Side-chain choices in a nanobody against YtxJ

The surface covered by the nanobody lay across two helical segments and a neighbouring hairpin of the bacillithiol system protein YtxJ from Robiginitalea. It combined a hydrophobic patch with a rim of charged and polar side chains. All structures here were modelled, and every effect on binding was a computational judgement of the predicted interface, with nothing measured.

Target sequence: MKLGSLFKSGRGDKPVFPWKPLNQEEQLEQLLQDSADRPQVVFKHSTRCGISSMMLRRFENIWINEEGADFYYLDLISFRGLSAMIADKSGVRHESPQVLIFENGQVKAVASHSAIGELSL

Starting nanobody: QVQLVESGGGLVQPGRSLRLSCAASGYTSIFLIMAWYRQAPGKQRELVASIFLNGSTKYADSVKGRFTISRDNGKNTVYLQMNSLKPEDTAVYYCNVGGKRYWGQGTQVTVSS

The two are predicted to dock like this:
């Protein structure tokens, strides 16, 4: 019994942004490994913050057609410990909302708050 | 033009120790994670240990308590202290930085009586 076709039919004309959930500590090491091949983009999002929600929608509109990177969504409310761990291990001070871009095992770019709208690969 | 040079491998008897080092050159900025992998003949390359910029570490279960990874961020150098060596530790050991991007040439560790 397969339900995959039902999910596709519910998605009409609007493309779904290809978020990967970031919810396990082991994923940070893996995405750093993958950053050798493709930029790894982490969006830290607070579901309780209107500014974070607005910047998430703006980010999605700007980046929907980017096929050369992997996009991770980190829910800051559900995964507070993971966000702190990323700040600690990357050396980048936590802010909300915030986007980090990793390449070749290094932090390539960081943008927080409204600066997220100016970010480019 | 990142280059990695491993050293410290060799032939030792079971129960002895070796210390591996890997010096990175040609880098322009610090790597967030540095790692040691190993590959025994006929097997896939496996993670032995990794260390983040902040000093946090991860170890394969088979080496926990015997191996210690450390790094010198000022020299962009990673070390592996291997104590209580067993024949099953025999492998080529590879230094890795930049995710999957940069690998050393490998150094042979052989543990045999």
């Amino acid at each position: 019994m397969k339900l995959g076709s039902l999910f596709k039919s519910g998605r009409g004309d609007k493309p779904v942004f290809p978020w990967k959930p970031l919810n396990q500590e082991e994923q940070l090491e893996q995405l750093l490994q993958d950053s050798a091949d493709r930029p790894q983009v982490v969006f830290k999002h607070s579901t309780r913050c209107g500014i974070s929600s607005m910047m998430l929608r703006r980010f999605e509109n700007i980046w929907i057609n980017e096929e050369g990177a992997d996009f991770y969504y980190l829910d800051l409310i559900s995964f507070r410990g993971l966000s702190a761990m990323i700040a600690d291990k990357s050396g980048v001070r936590h802010e909300s909302p915030q986007v980090l871009i990793f390449e070749n095992g290094q932090v390539k770019a960081v943008a927080s708050h409204s600066a997220i709208g100016e970010l480019s690969l | 033009q990142v280059q990695l040079v491993e050293s410290g491998g060799g032939l030792v008897q079971p129960g002895r120790s070796l210390r591996l080092s890997c010096a990175a050159s040609g880098y322009t900025s610090i790597f967030l994670i540095m790692a040691w992998y190993r590959q025994a003949p006929g097997k896939q390359r496996e993670l032995v240990a990794s260390i983040f910029l902040n000093g946090s570490t991860k170890y394969a279960d088979s080496v926990k308590g015997r191996f210690t990874i450390s790094r010198d961020n000022g020299k962009n150098t990673v070390y592996l202290q291997m104590n209580s060596l067993k024949p099953e530790d025999t492998a080529v050991y590879y230094c890795n930085v930049g995710g999957k991007r940069y690998w050393g040439q490998g150094t042979q560790v052989t543990v045999s009586s």

Residues are numbered sequentially along each chain, without an antibody numbering scheme. At the start, binder L32 in CDR1 lay among target L32, S90, F102 and V107 and made a backbone hydrogen bond with target G105. In CDR2, binder F52 rested against target L28, L32 and K89. In CDR3, binder K100 and R101 reached target D37 and N104, respectively. Each trial made substitutions in the incumbent, the best design so far, and was compared with it.

Trial 1 made S56I in CDR2, and predicted binding was far weaker. The serine had only grazed target K89, yet with isoleucine the nanobody could not be placed reliably. A bulky, branched side chain may have disturbed the loop, although so light a contact explained little. Serine stayed.

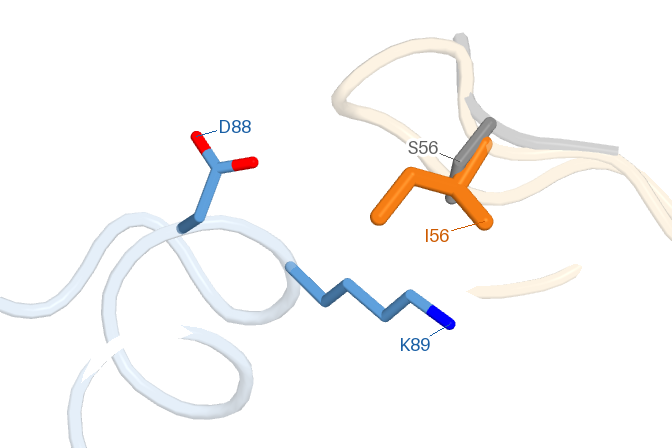
S56I laid onto the earlier pose near target D88 and K89, with the old side chain gray, the new one orange and target residues blue. Throughout, dashed lines are the polar contacts of just the one model drawn; the discussion ignores those that don't recur across predictions.

In trial 2, R101K in CDR3 was predicted to improve binding. The arginine had lain against target A36 and hydrogen-bonded to its backbone and to target N104. Lysine gave up the backbone bond, kept the other contacts and also nestled against N104. Its slimmer tip perhaps fitted better while preserving the positive charge. This design became the incumbent.

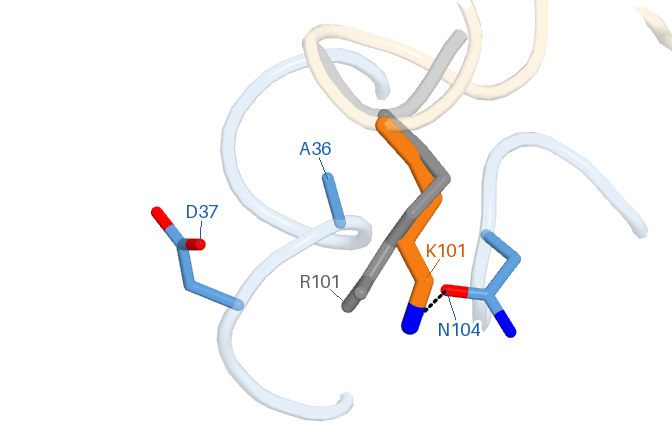
R101K with target A36, D37 and N104.

Trial 3 tested Y102D, and computed binding went down sharply. The tyrosine had merely brushed target N104, and the aspartate variant had no dependable binding geometry. The ring may have supported CDR3, or a new negative charge may have been unwelcome near an acidic part of the target. Tyrosine was retained.

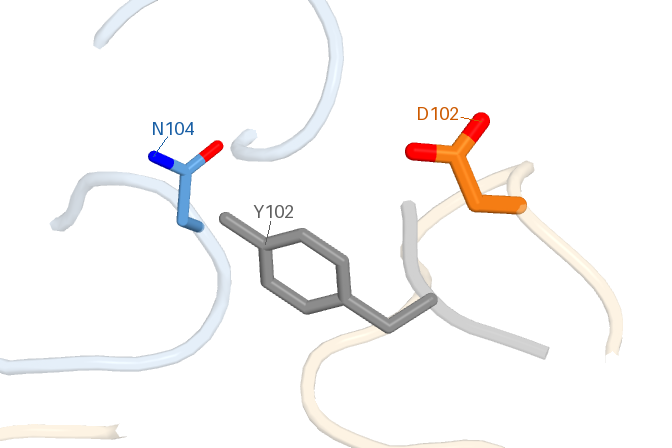
Y102D laid onto the earlier pose beside target N104.

G99P, in trial 4, was predicted to be severely damaging. The glycine had sat close to target L32, Q33, A36 and G105, touching each lightly. With proline, the complex became uncertain. Proline adds bulk and restricts the backbone, either of which could have been troublesome in such close quarters, and glycine remained.

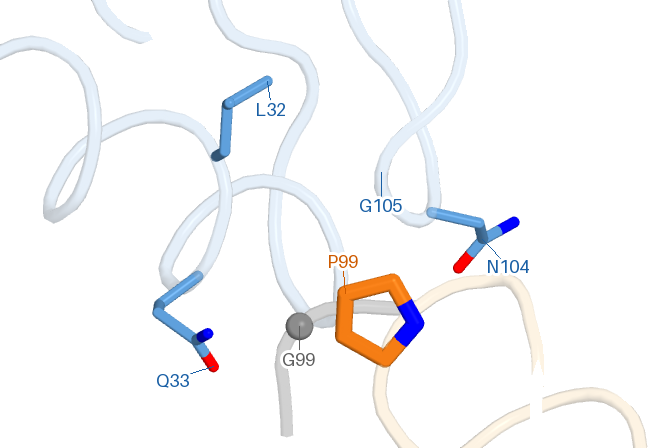
G99P with target L32, Q33, N104 and G105.

With K101H in trial 5, predicted affinity decreased greatly. The lysine had contacted target A36 and hydrogen-bonded to N104, whereas the histidine variant found no convincing placement. Histidine is shorter, stiffer and mostly neutral, so this site probably favoured the reach or charge that lysine and arginine share. Lysine was kept.

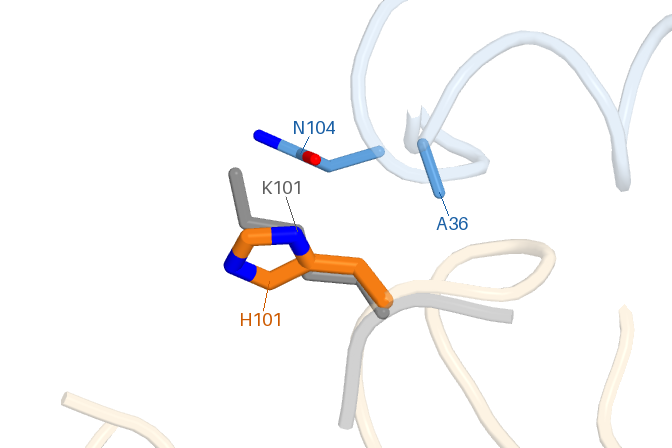
K101H with target A36 and N104.

Trial 6 introduced F52Q in CDR2, and predicted binding was much weaker. The phenylalanine had covered target L28, E29, L32 and K89, and no trustworthy complex emerged without it. A flexible, polar glutamine was presumably a poor substitute for a flat ring against two leucines and the hydrocarbon stems of charged residues. The incumbent stood.

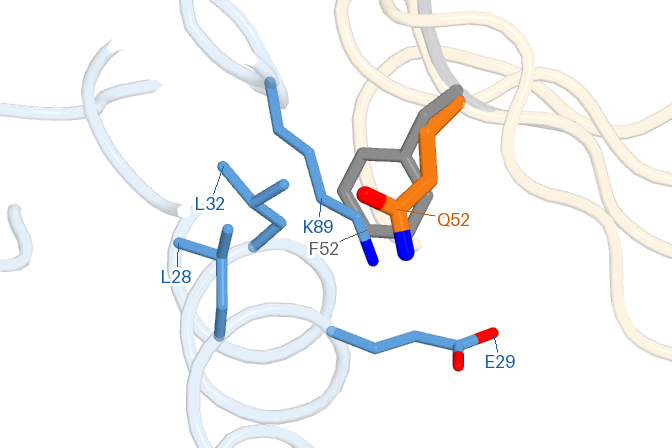
F52Q laid onto the earlier pose with target L28, E29, L32 and K89.

Trial 7 combined S29G/K101S, a pair predicted to impair binding heavily. Binder S29 had leaned on target Q106 and made a backbone hydrogen bond to it, while binder K101 had engaged target A36 and N104. The variant could not be positioned with confidence. Glycine may have loosened CDR1 and serine may have fallen short of N104, but their effects could not be separated. Neither was adopted.

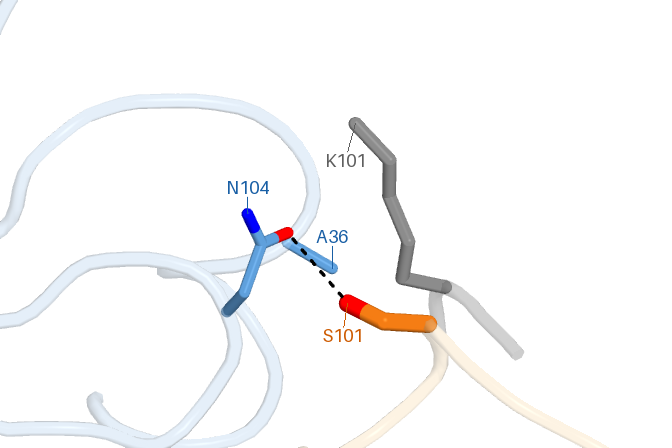
K101S with target A36 and N104.

Computed binding went up in trial 8, with T57A/K100R. Binder position 57 had no lasting contact with the target as either residue. At position 100, lysine had rested on target Q33 and formed a salt bridge with D37. Arginine kept both interactions and added hydrogen bonding to Q33 and a salt bridge with D34. Its broad guanidinium group can span neighbouring carboxylates, but this trial could not assign the gain to one substitution. Both entered the incumbent.

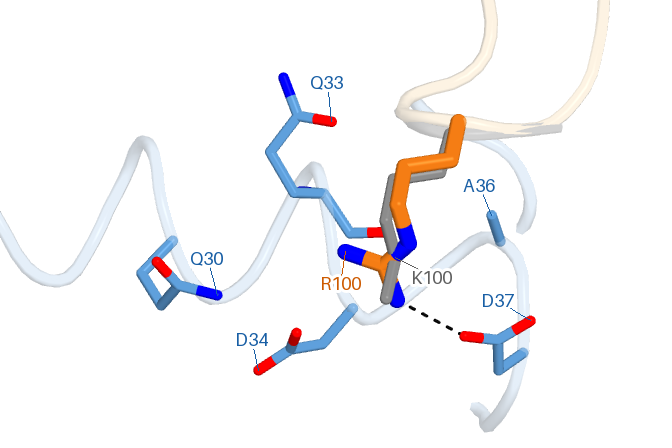
K100R with target Q30, Q33, D34, A36 and D37.

Trial 9 made S56V, and predicted affinity decreased. The serine's faint contact with target K89 disappeared, and elsewhere binder R100 no longer rested against target Q33. Valine and isoleucine are both hydrophobic and branched near the backbone, so the two results suggested that this part of CDR2 preferred something small and polar. Serine again stayed.

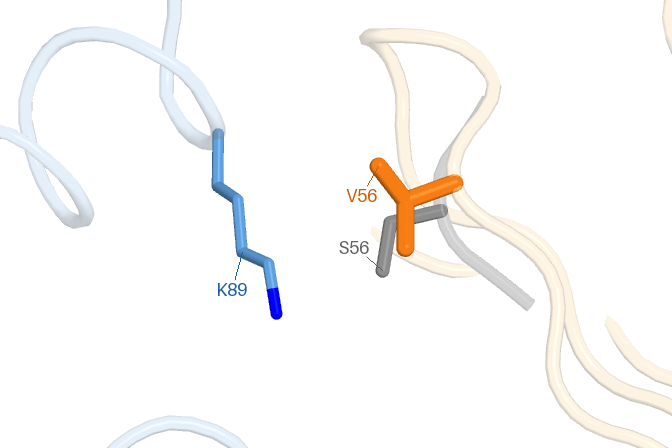
S56V near target K89.

In trial 10, I30P in CDR1 was predicted to be advantageous. Isoleucine and proline both just skimmed target G105 and Q106, so the contacts did not explain the gain. Replacing a large hydrophobic side chain may have helped the loop settle. Proline was carried forward.

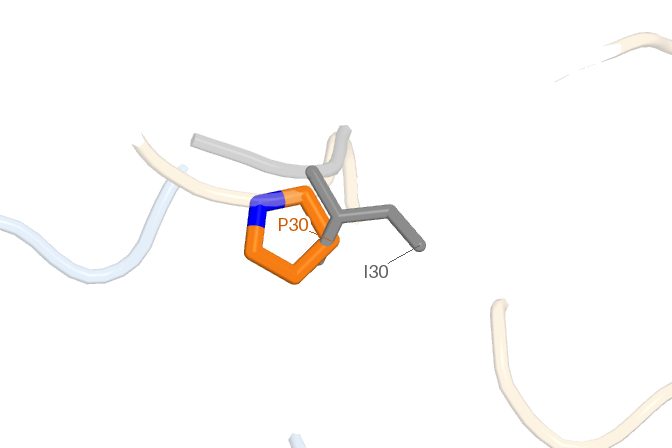
I30P, with no target residue close enough to be drawn.

For L53T/R100I in trial 11, predicted binding was weaker. Binder L53 had lightly touched target K89, S90 and G91, and threonine made a hydrogen bond to the K89 backbone. At binder position 100, isoleucine lost the hydrogen bond to target Q33 and both salt bridges, leaving glancing contacts with Q33, A36 and D37. Either substitution could have been responsible, and the new hydrogen bond did not rescue the pair. Both were dropped.

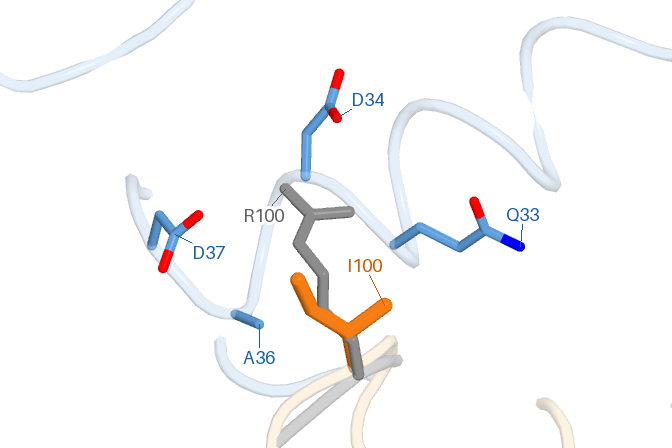
R100I with target Q33, D34, A36 and D37.

Trial 12 tested R100Q alone, and computed binding was essentially unchanged. Glutamine only brushed target Q33, losing the arginine's hydrogen bond there and its salt bridges with D34 and D37. Exposed salt bridges compete with water and often contribute less than their appearance suggests, which may have been the case here. The incumbent kept arginine.

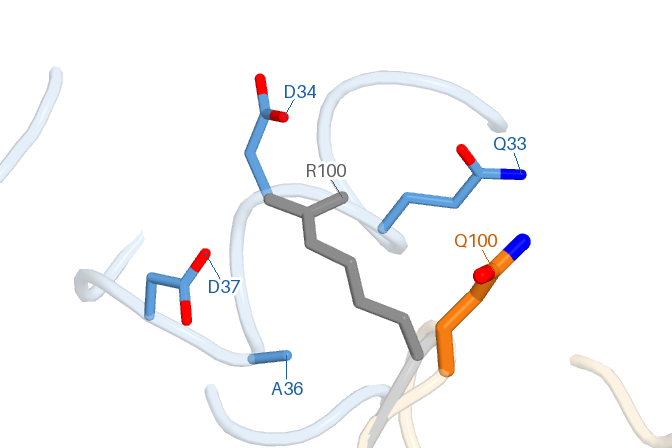
R100Q with target Q33, D34, A36 and D37.

F52Y, in trial 13, was predicted to be tolerated, with no clear gain or loss. Tyrosine kept the contacts with target L28 and K89 but lost those with E29 and L32, and binder K58 no longer lay closely against target E29. Set beside F52Q, this suggested that the aromatic ring mattered more than its exact contacts. Phenylalanine remained.

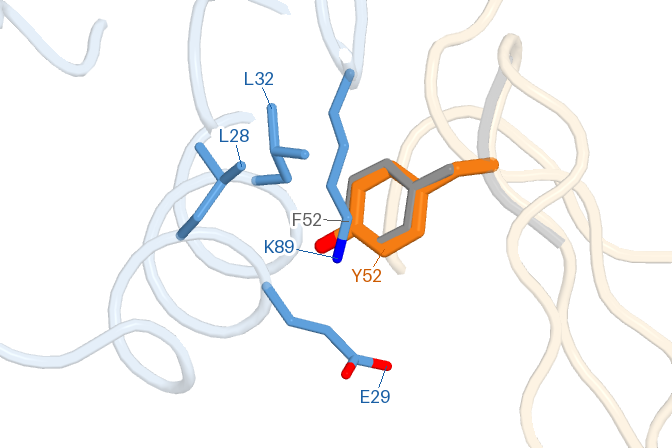
F52Y with target L28, E29, L32 and K89.

Predicted affinity held about level with P30D in trial 14. Aspartate, like proline, made only marginal contact with target G105 and Q106. Since such different residues performed alike, the earlier gain probably owed more to removing isoleucine than to proline's rigidity. Proline stayed in place.

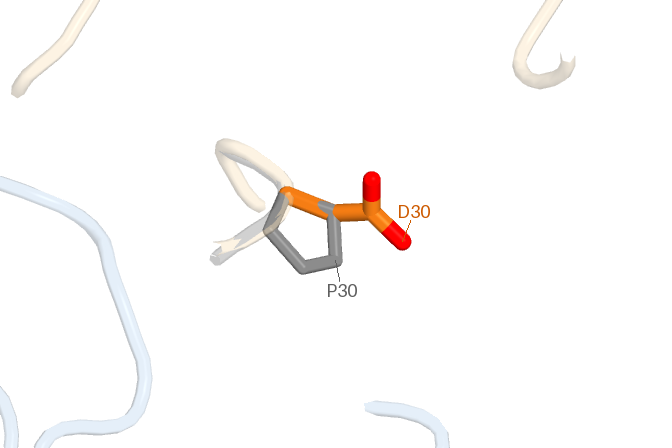
P30D, with no target residue near enough to be shown.

Trial 15 made L53V, which was predicted to impair binding. Of the leucine's light contacts with target K89, S90 and G91, valine kept only the first. Binder L32 also lost its close fit against target Q106, as did binder K58 against target E29. Leucine's extra reach may have helped seat the nanobody. Threonine has a similar shape to valine, so it may have contributed to the decline in trial 11. Leucine was retained.

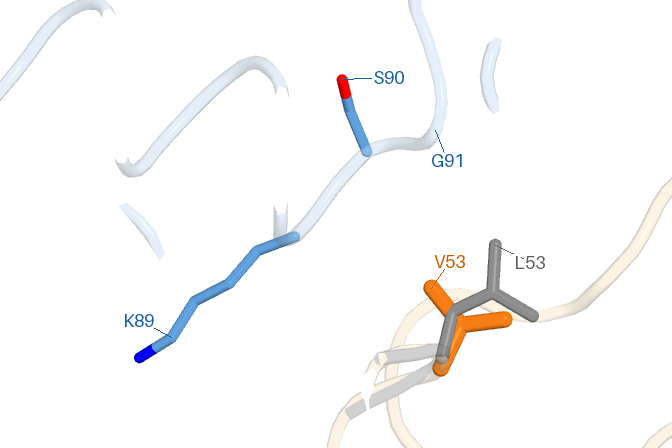
L53V with target K89, S90 and G91.

In trial 16, R100K left predicted binding about the same. Lysine only grazed target Q33 and formed neither of the arginine's salt bridges. Together with R100Q, this cautioned against crediting arginine for trial 8, although T57A was never tested alone and the design had since gained P30. The incumbent was unchanged.

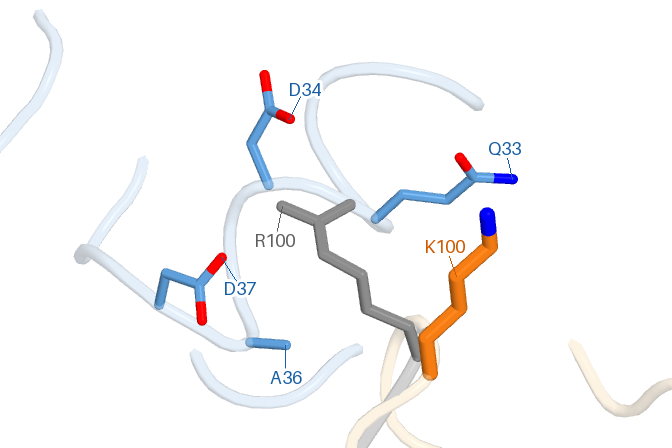
R100K with target Q33, D34, A36 and D37.

The best design overall was the one from trial 10, carrying I30P/T57A/K100R/R101K. Its predicted binding was far stronger than that of the starting nanobody, and its interface was modelled with confidence.

Final nanobody: QVQLVESGGGLVQPGRSLRLSCAASGYTSPFLIMAWYRQAPGKQRELVASIFLNGSAKYADSVKGRFTISRDNGKNTVYLQMNSLKPEDTAVYYCNVGGRKYWGQGTQVTVSS

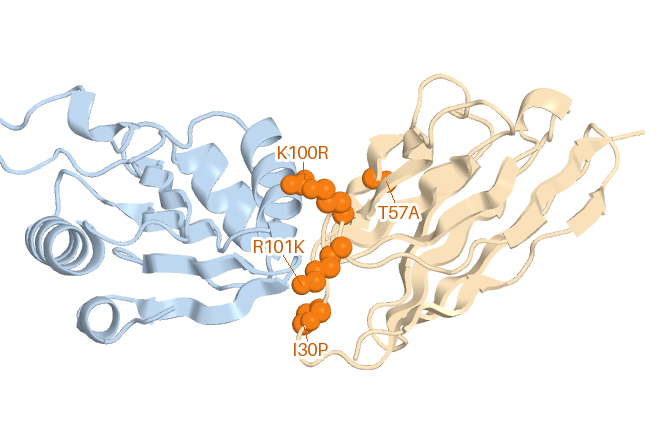
The whole final complex, with the target pale blue, the binder pale orange and side chains that differ from the start as orange spheres.

For this target, the predictions favoured a hydrophobic centre with polar contacts around it. Binder L32 and I33 covered target L32, while binder S29 and F31 met target Q106. Binder N54 hydrogen-bonded to target D88, and binder K58 formed a salt bridge with target E29. These contacts persisted from start to finish, although none of these binder residues was varied on its own.

Among the tested binder positions, the predictions favoured an aromatic ring at 52, against target L28 and K89, and a long, positively charged side chain at 101, preferably lysine, beside target A36 and N104. They also favoured leucine at 53, serine at 56, glycine at 99 and tyrosine at 102, despite their light contacts. Proline or aspartate suited position 30, and arginine, lysine or glutamine served about equally at 100. The predictions argued against glutamine at 52, valine at 53, branched hydrophobic residues at 56, proline at 99, histidine at 101 and aspartate at 102.